Q: The target is a ribbon-helix-helix domain-containing protein from Pseudomonadota, possibly a single domain of it: MKEITRTQTGVRLESRLLKVLKALATELDLSLGDLLEGIVLHAFEGKAPFSQVTLKKIRTLRAVYGARAHENER

The starting binder is this nanobody: QVQLQESGGGLVQAGGSLRLSCAASAAISNFYIMGWYRQAPGKERAAAAAARRDGRTYAADSVKGRFTISRDNAKNTVYLQMNSLKPEDTAVYYCAAQYIPDPENAYWGQGTQVTVSS

Structure prediction before any mutation:
């Protein structure tokens, strides 16, 4: 019976987004896969995945890895 | 929607034991953390014990050594074994489950009453 199995797969993500995701996973003591799973499961149930506390952490991480925001520096 | 149902509460004498159960409508292996909170009369809800998916467990200082949390993935159920109960353990006990460690996004059960008489 294989009701709870996980499969490895690859995806291509924008590099700064991936850095933020990896840093957030570390901050929350999750693997990247566990973080993505949690986000997706919330989305499938129509529930926002993060509270304001966690969103503040995400904003800080985005500032660190997006300090060279190329789209809005002109 | 994820639903959690607690059972196993009741009246017990001080020094006794109870085992609480929390049955989930979703596979509990998908939750990063599941745990038990309790709310005594006139008090705020407080964490009692929690179990992470990777097997690590946490307990509040007031219950450490007396309460043990465990899970049975095949039955989609999390247990709280409560030993050496004291009158101050009297509370409504709530099961909570989180896909991400973010307590403001937890799923909650309805609660089960535990009453410890002296």
């Amino acid at each position: 019976m294989k009701e709870i199995t996980r499969t490895q797969t690859g995806v291509r993500l924008e590099s700064r987004l991936l850095k933020v995701l990896k840093a957030l996973a570390t901050e929350l003591d999750l693997s990247l896969g566990d973080l993505l799973e949690g986000i997706v499961l919330h989305a499938f149930e129509g529930k926002a995945p993060f509270s304001q506390v966690t969103l503040k952490k995400i904003r800080t991480l985005r500032a660190v890895y997006g300090a060279r925001a190329h789209e809005n520096e002109r | 929607q994820v639903q959690l149902q607690e059972s196993g509460g009741g009246l017990v004498q001080a020094g006794g034991s109870l085992r609480l159960s929390c049955a989930a409508s979703a596979a509990i292996s998908n939750f990063y953390i599941m745990g038990w909170y309790r709310q005594a009369p006139g008090k705020e809800r407080a964490a009692a014990a929690a179990a992470r998916r990777d097997g690590r467990t946490y307990a509040a200082d007031s219950v450490k050594g007396r309460f043990t949390i465990s899970r049975d993935n095949a039955k989609n159920t999390v247990y709280l074994q409560m030993n050496s109960l004291k009158p101050e353990d009297t509370a409504v006990y709530y099961c909570a489950a989180q896909y991400i460690p973010d307590p403001e996004n937890a799923y909650w059960g309805q609660g089960t009453q535990v009453t410890v008489s002296s």

Where do they meet?

A: The site spans target helices and loops, with hydrophobic residues such as Leu30, Ile39 and Phe50 alongside acidic Asp29, Asp34, Glu37 and Glu45. The nanobody's CDR3 covers much of the hydrophobic surface, CDR2 supplies three arginines, and CDR1 reaches target Ile4 and Leu30. Numbering is sequential along each chain, not by an antibody scheme. Every structure and binding outcome here is computed, with nothing measured.

Q: What does Tyr32Gly + Pro101Ile + Tyr107Arg do to the binder?

A: It is predicted to bind worse, so the starting design remains the current lead. Originally, Tyr32 in CDR1 hydrogen-bonds to the target's Asp29 backbone. In CDR3, Pro101 rests against target Leu28 and Leu30, and Tyr107 bonds to target Glu45. The mutant cannot be placed reliably, so its contacts are unknown, and no single substitution can be blamed.

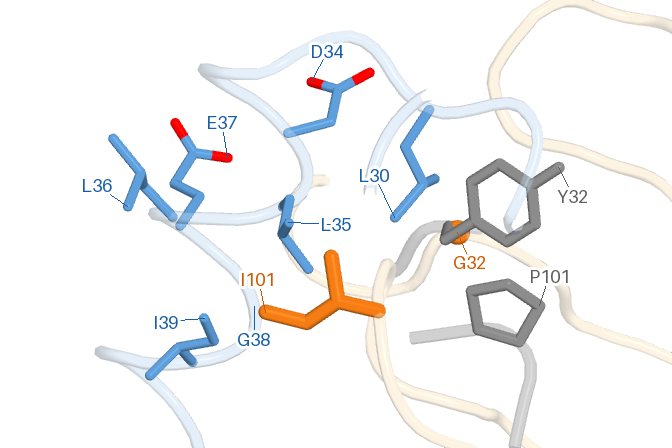
Pro101Ile and Tyr32Gly are overlaid on the earlier pose near target Leu30 and Asp34, with old side chains gray, new ones orange and target residues blue. Each close-up shows one of several predicted models, with close polar atoms joined by dashes; the text counts only contacts that most of the models share.

Q: What about Tyr32Phe alone?

A: This mutant comes out far ahead in the prediction and becomes the current lead. Removing the hydroxyl costs the hydrogen bond to the target's Asp29 backbone, but the ring stays against target Leu30 and now meets Asp34. Binder Arg53 also gains packing against target Arg6. A purely nonpolar ring may fit better beside the leucine, as it avoids the cost of pulling a hydroxyl out of water.

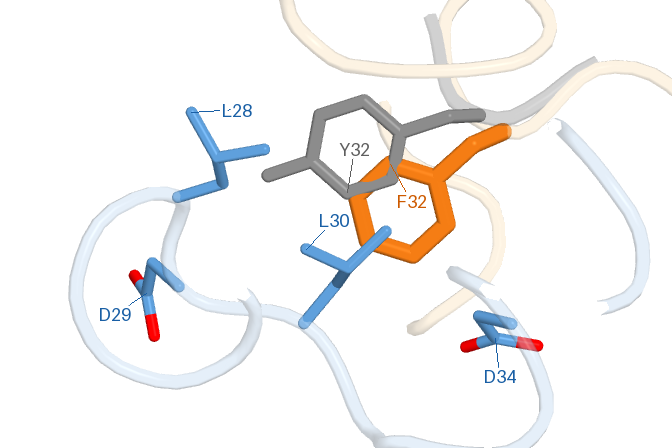
Tyr32Phe is shown with target Asp29, Leu30 and Asp34.

Q: How does Asp102Leu fare in CDR3?

A: It is predicted to be severely damaging. Asp102 hydrogen-bonds to the backbone and side chain of target Ser51, and to Thr54. Leucine is similar in shape, but its side chain cannot accept hydrogen bonds, which plausibly explains why no dependable binding arrangement emerges.

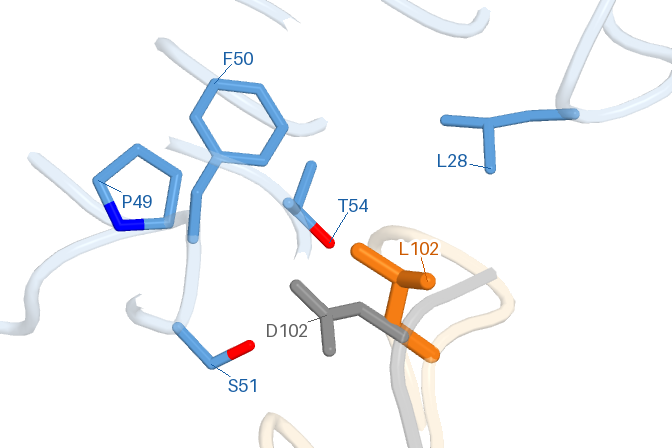
Asp102Leu is shown near target Phe50, Ser51 and Thr54.

Q: And Asn30Tyr, in CDR1?

A: That is predicted to be advantageous, and it joins Phe32 in the current lead. Asparagine touches target Leu41, whereas tyrosine reaches both Leu41 and Ile4. The larger ring probably covers more hydrophobic surface, outweighing a lost contact between binder Tyr107 and target His42.

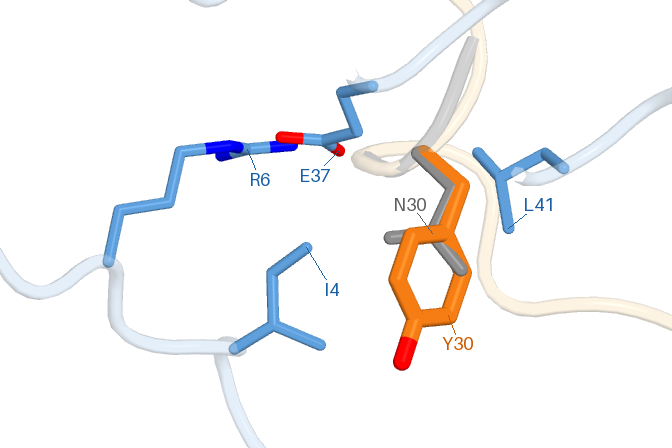
Asn30Tyr appears with target Ile4 and Leu41.

Q: What happens with Gln98Asn + Pro103Glu + Asn105Phe in CDR3?

A: Together they are predicted to stabilize the complex, and all three are carried forward. Neither Gln98 nor Pro103 has a steady partner, but Asn98 hydrogen-bonds to target His42 and Glu103 lies against target Val53. Phe105 gives up the bonds from Asn105 to target Lys47, Ala48 and Pro49 without finding a lasting replacement.

Nearby, binder Ile100, Pro101 and Glu104 gain contact with target Pro49, Leu28 and Ser51, respectively. In CDR2, Arg52 loses its salt bridge to target Asp29, and Arg53 its packing against target Arg6. CDR3 may sit more snugly overall, though the credit cannot be divided among the substitutions.

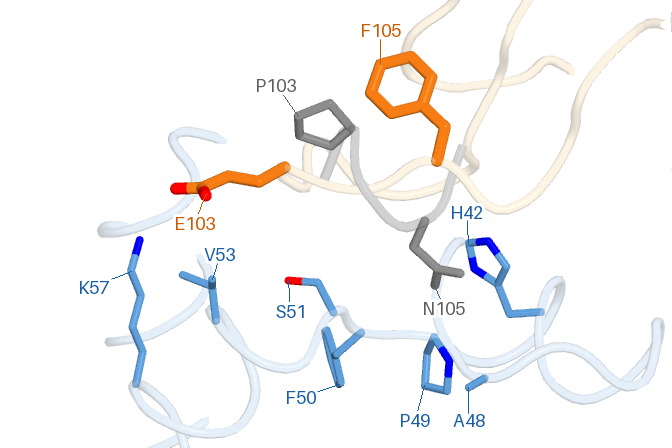
Asn105Phe and Pro103Glu are shown with target Ala48, Pro49 and Val53.

Q: What is the prediction for Ser29Leu + Phe32Lys + Tyr99Arg?

A: It comes out behind the current lead. Leu29 rests on target Ile4, which serine only grazes. Lys32 trades the ring's contact with target Leu30 for a salt bridge to Glu37, and Arg99 forms one with target Glu45, which tyrosine both touches and hydrogen-bonds. Despite some other new contacts, binder Arg53 loses its own bridge to target Glu37, and Ile100 loses target Leu35 and His42. The added charge pairs may not repay the lost packing.

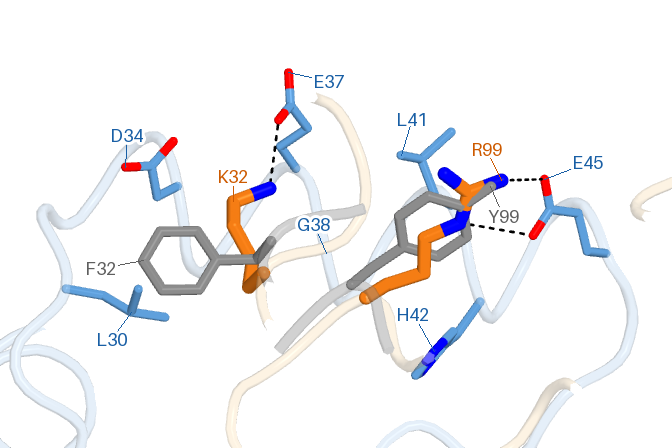
Tyr99Arg and Phe32Lys appear with target Leu30, Glu37 and Glu45.

Q: What does Pro101Ile do by itself?

A: It is predicted to destabilize the complex greatly. Proline touches target Leu28 and Leu30, while isoleucine keeps only Leu30. Its binder neighbour Ile100 gains target Leu30 but loses Ile39, His42 and Pro49. Proline's rigid backbone probably shapes the loop in a way that hydrophobicity alone cannot.

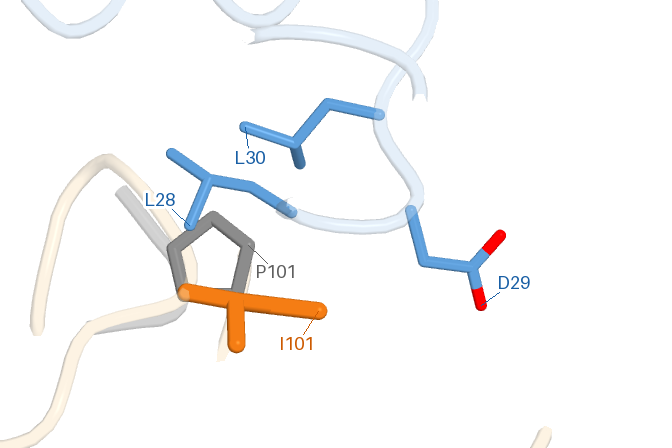
Pro101Ile is shown beside target Leu28 and Leu30.

Q: And Tyr99Lys?

A: This mutant is predicted to bind worse. Lysine still lies along target Gly38, Leu41 and His42, adding a backbone hydrogen bond to His42 and a salt bridge to Glu45. However, tyrosine's packing against that glutamate disappears, and binder Ile100 loses target His42. A broad ring with a polar tip seems to suit this helix better than a flexible, charged chain.

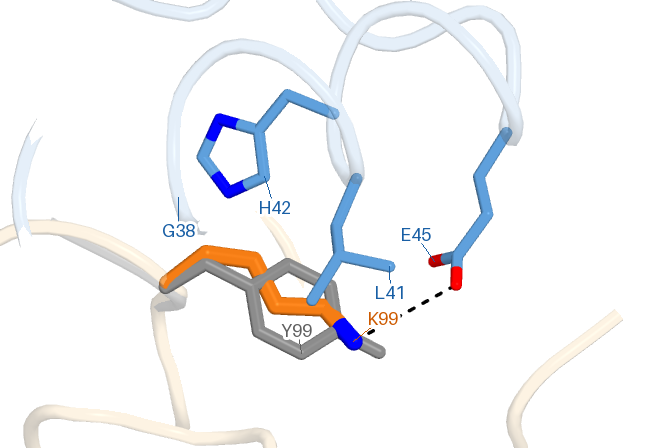
Tyr99Lys appears with target Gly38, Leu41, His42 and Glu45.

Q: How about Tyr30Phe?

A: It falls behind in the prediction. In the current lead, Tyr30 contacts only target Ile4, and phenylalanine does the same. Binder Pro101 loses target Leu28, but the local contacts do not explain why the hydroxyl matters.

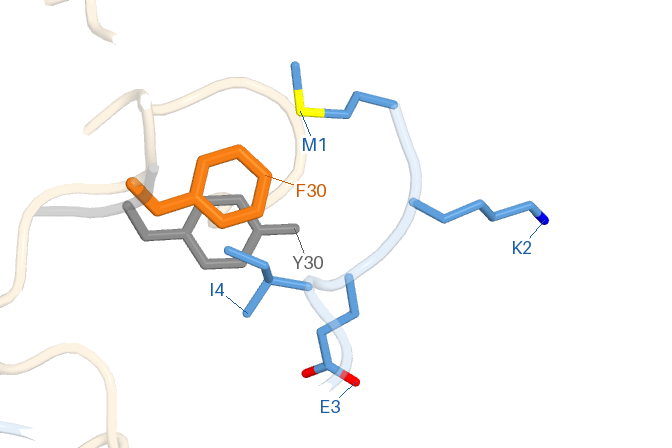
Tyr30Phe is shown with target Met1 through Ile4.

Q: And Tyr30Lys at the same position?

A: That is predicted to be damaging. Lysine also keeps the contact with target Ile4, while binder Arg53 loses its salt bridge to target Glu37. Simply reaching the isoleucine appears insufficient, and this position may influence how the other loops sit.

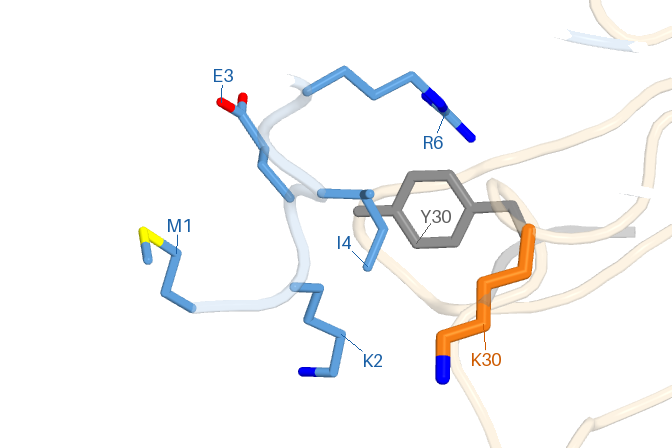
Tyr30Lys is shown near target Ile4 and Arg6.

Q: What comes of Ile28Leu + Arg52Leu + Asp102Tyr, one substitution in each CDR?

A: The mutant is predicted to bind far worse. Binder position 28 has no steady contact either way. Leu52 loses arginine's hydrogen bond to the target's Asp29 backbone, and Tyr102 merely brushes target Leu28 instead of bonding to Ser51 and Thr54. Binder Glu103 picks up bonds to that serine, apparently without making up the difference. Losing two polar anchors is a likely cause, though their effects are not separated here.

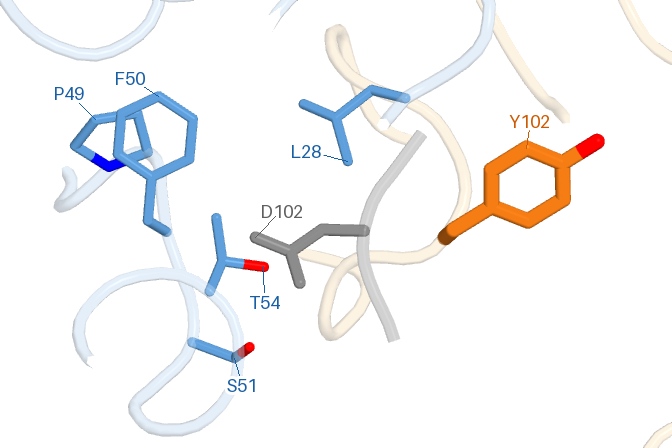
Asp102Tyr appears with target Leu28, Ser51 and Thr54.

Q: What about Tyr99Ser?

A: It comes out far behind the current lead. Serine still touches target Gly38, Leu41 and His42, with a backbone bond to the histidine, but no longer reaches Glu45. Binder Ile100 also loses target Leu35 and His42. The drop is larger than with lysine, suggesting that both bulk and reach to the glutamate matter.

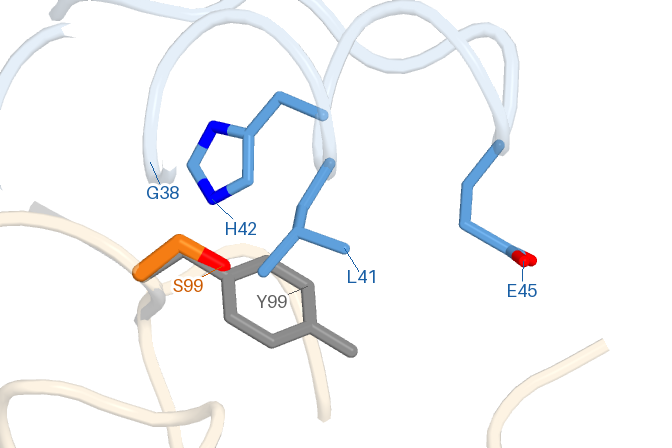
Tyr99Ser is shown with target Leu41, His42 and Glu45.

Q: How does Arg56Leu fare in CDR2?

A: It is predicted to destabilize the complex. Arg56 forms a salt bridge with target Asp29, which leucine scarcely reaches. Binder Arg52 takes up a bridge to the same aspartate, but this seems an incomplete replacement for the missing positive charge.

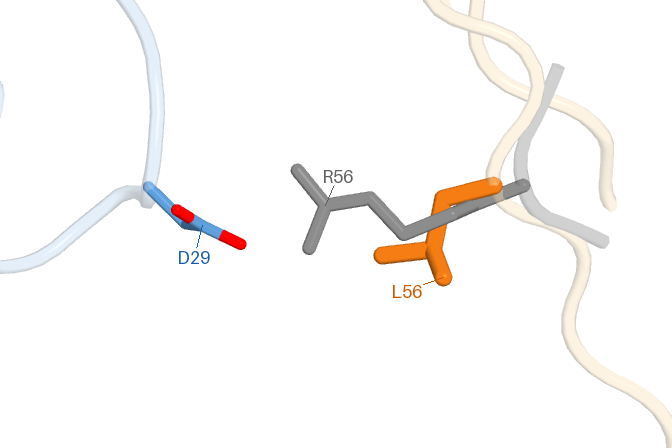
Arg56Leu is shown with target Asp29.

Q: And Ser29Val, in CDR1?

A: It is predicted to bind worse. Serine only skims target Ile4 and Arg6, whereas valine settles against Ile4. Meanwhile, binder Ile100 loses target Leu35, and binder Pro101 loses target Leu28. A closer fit at the edge may come at the expense of the centre.

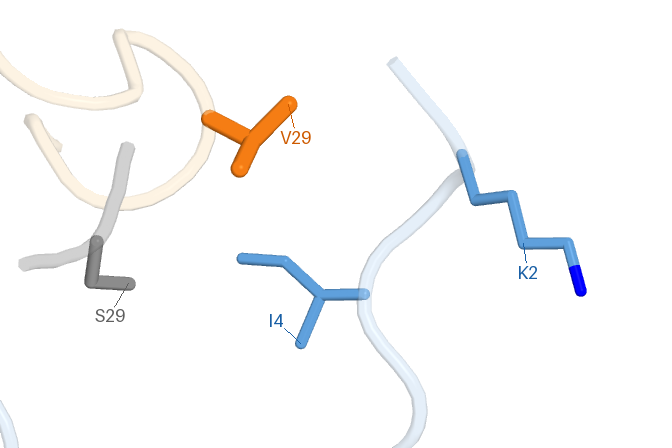
Ser29Val appears near target Lys2 and Ile4, with the old binder overlaid on the new pose.

Q: What does Tyr30Asp + Arg53Ala + Glu104Trp do?

A: The combination is predicted to be highly damaging. In the current lead, Tyr30 touches target Ile4, Arg53 bridges target Asp34 and Glu37, and Glu104 rests on target Ser51. The mutant has no trustworthy placement to compare with that. Removing the double salt bridge could be costly, but any of the three may contribute.

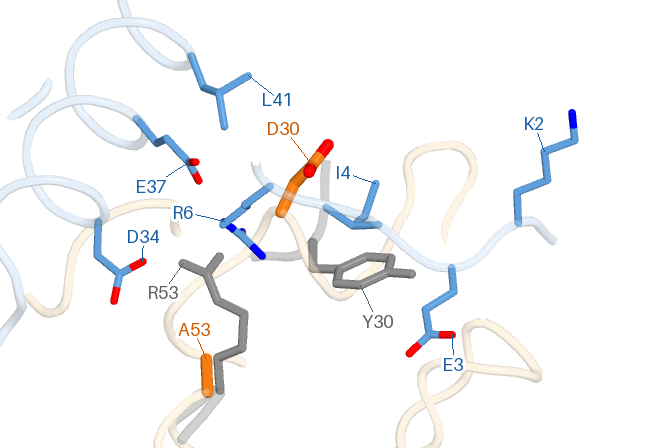
Tyr30Asp and Arg53Ala are shown with target Ile4, Asp34 and Glu37.

Q: What about Asn98Ser?

A: It comes out behind in the prediction. The shorter serine makes only glancing contact with target His42, losing asparagine's hydrogen bond. Binder Ala106 gains a backbone bond to target Lys47, yet the result suggests that reaching the histidine is worth more.

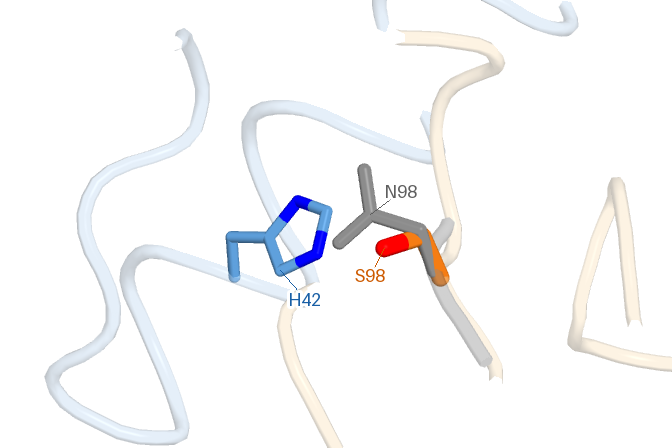
Asn98Ser appears beside target His42.

Q: And Arg52Asn?

A: It is predicted to destabilize the complex strongly. Arginine hydrogen-bonds to the target's Asp29 backbone, while asparagine finds no stable partner, and binder Phe32 loses target Asp34. Asparagine can donate hydrogen bonds too, so arginine's length or charge is probably what counts.

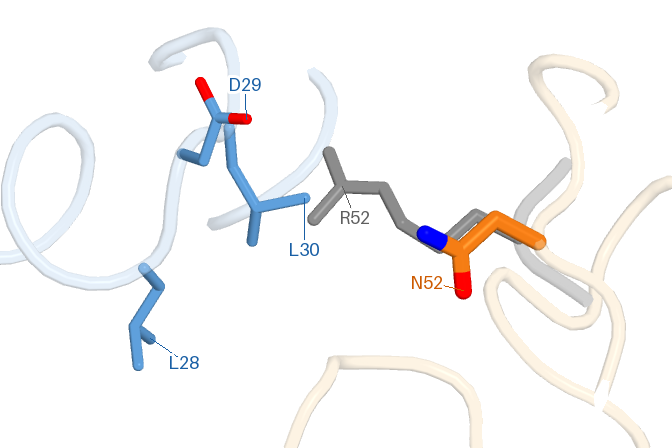
Arg52Asn is shown with target Leu28, Asp29 and Leu30.

Q: How does Tyr107Glu fare?

A: It is predicted to bind much worse. Tyrosine hydrogen-bonds to target Glu45 and leans on Lys47. Glutamate forms a salt bridge with that lysine but puts a negative charge beside target Glu45, and binder Ile100 loses target Leu35 and Pro49. Repulsion and lost packing probably outweigh the new pairing.

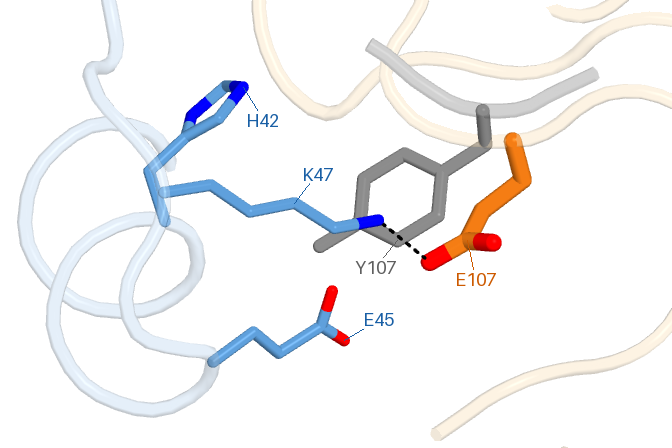
Tyr107Glu appears with target His42, Glu45 and Lys47.

Q: Which design is best overall?

A: The one carrying Asn30Tyr + Tyr32Phe + Gln98Asn + Pro103Glu + Asn105Phe is predicted to bind far better than the start, with a confidently modelled interface. Its sequence is: QVQLQESGGGLVQAGGSLRLSCAASAAISYFFIMGWYRQAPGKERAAAAAARRDGRTYAADSVKGRFTISRDNAKNTVYLQMNSLKPEDTAVYYCAANYIPDEEFAYWGQGTQVTVSS

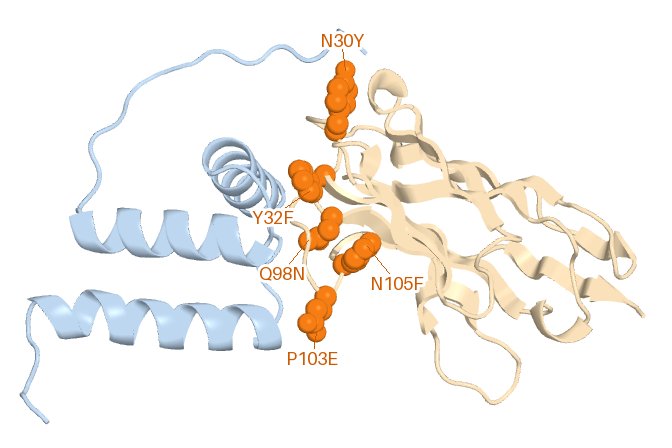
The whole complex shows the target in pale blue and the binder in pale orange, with side chains that differ from the start as orange spheres.

Q: So what does this target want from a binder?

A: The predictions favor a closely packed CDR3 centre: aromatic Tyr99 along the helix bearing target His42, hydrophobic Ile100 among target Leu35, Ile39 and Phe50, and rigid Pro101 against target Leu28 and Leu30. Around it, they favor hydrogen bonds from Asn98 to target His42, from Asp102 to target Ser51 and Thr54, and from Tyr99 and Tyr107 to target Glu45.

In CDR1 they prefer phenylalanine at 32, tyrosine at 30 and a small serine at 29. In CDR2 they favor long, positive arginines at 52 and 56, facing target Asp29. Binder Arg53, Glu103 and Phe105 belong to the best design, but their individual worth is unresolved.

They argue against shortening the polar anchors or making them hydrophobic, replacing Pro101, and placing a negative charge near target Glu45. They also disfavor trading an aromatic ring for a salt bridge, or gaining a contact at the edge while loosening the packing around binder Ile100.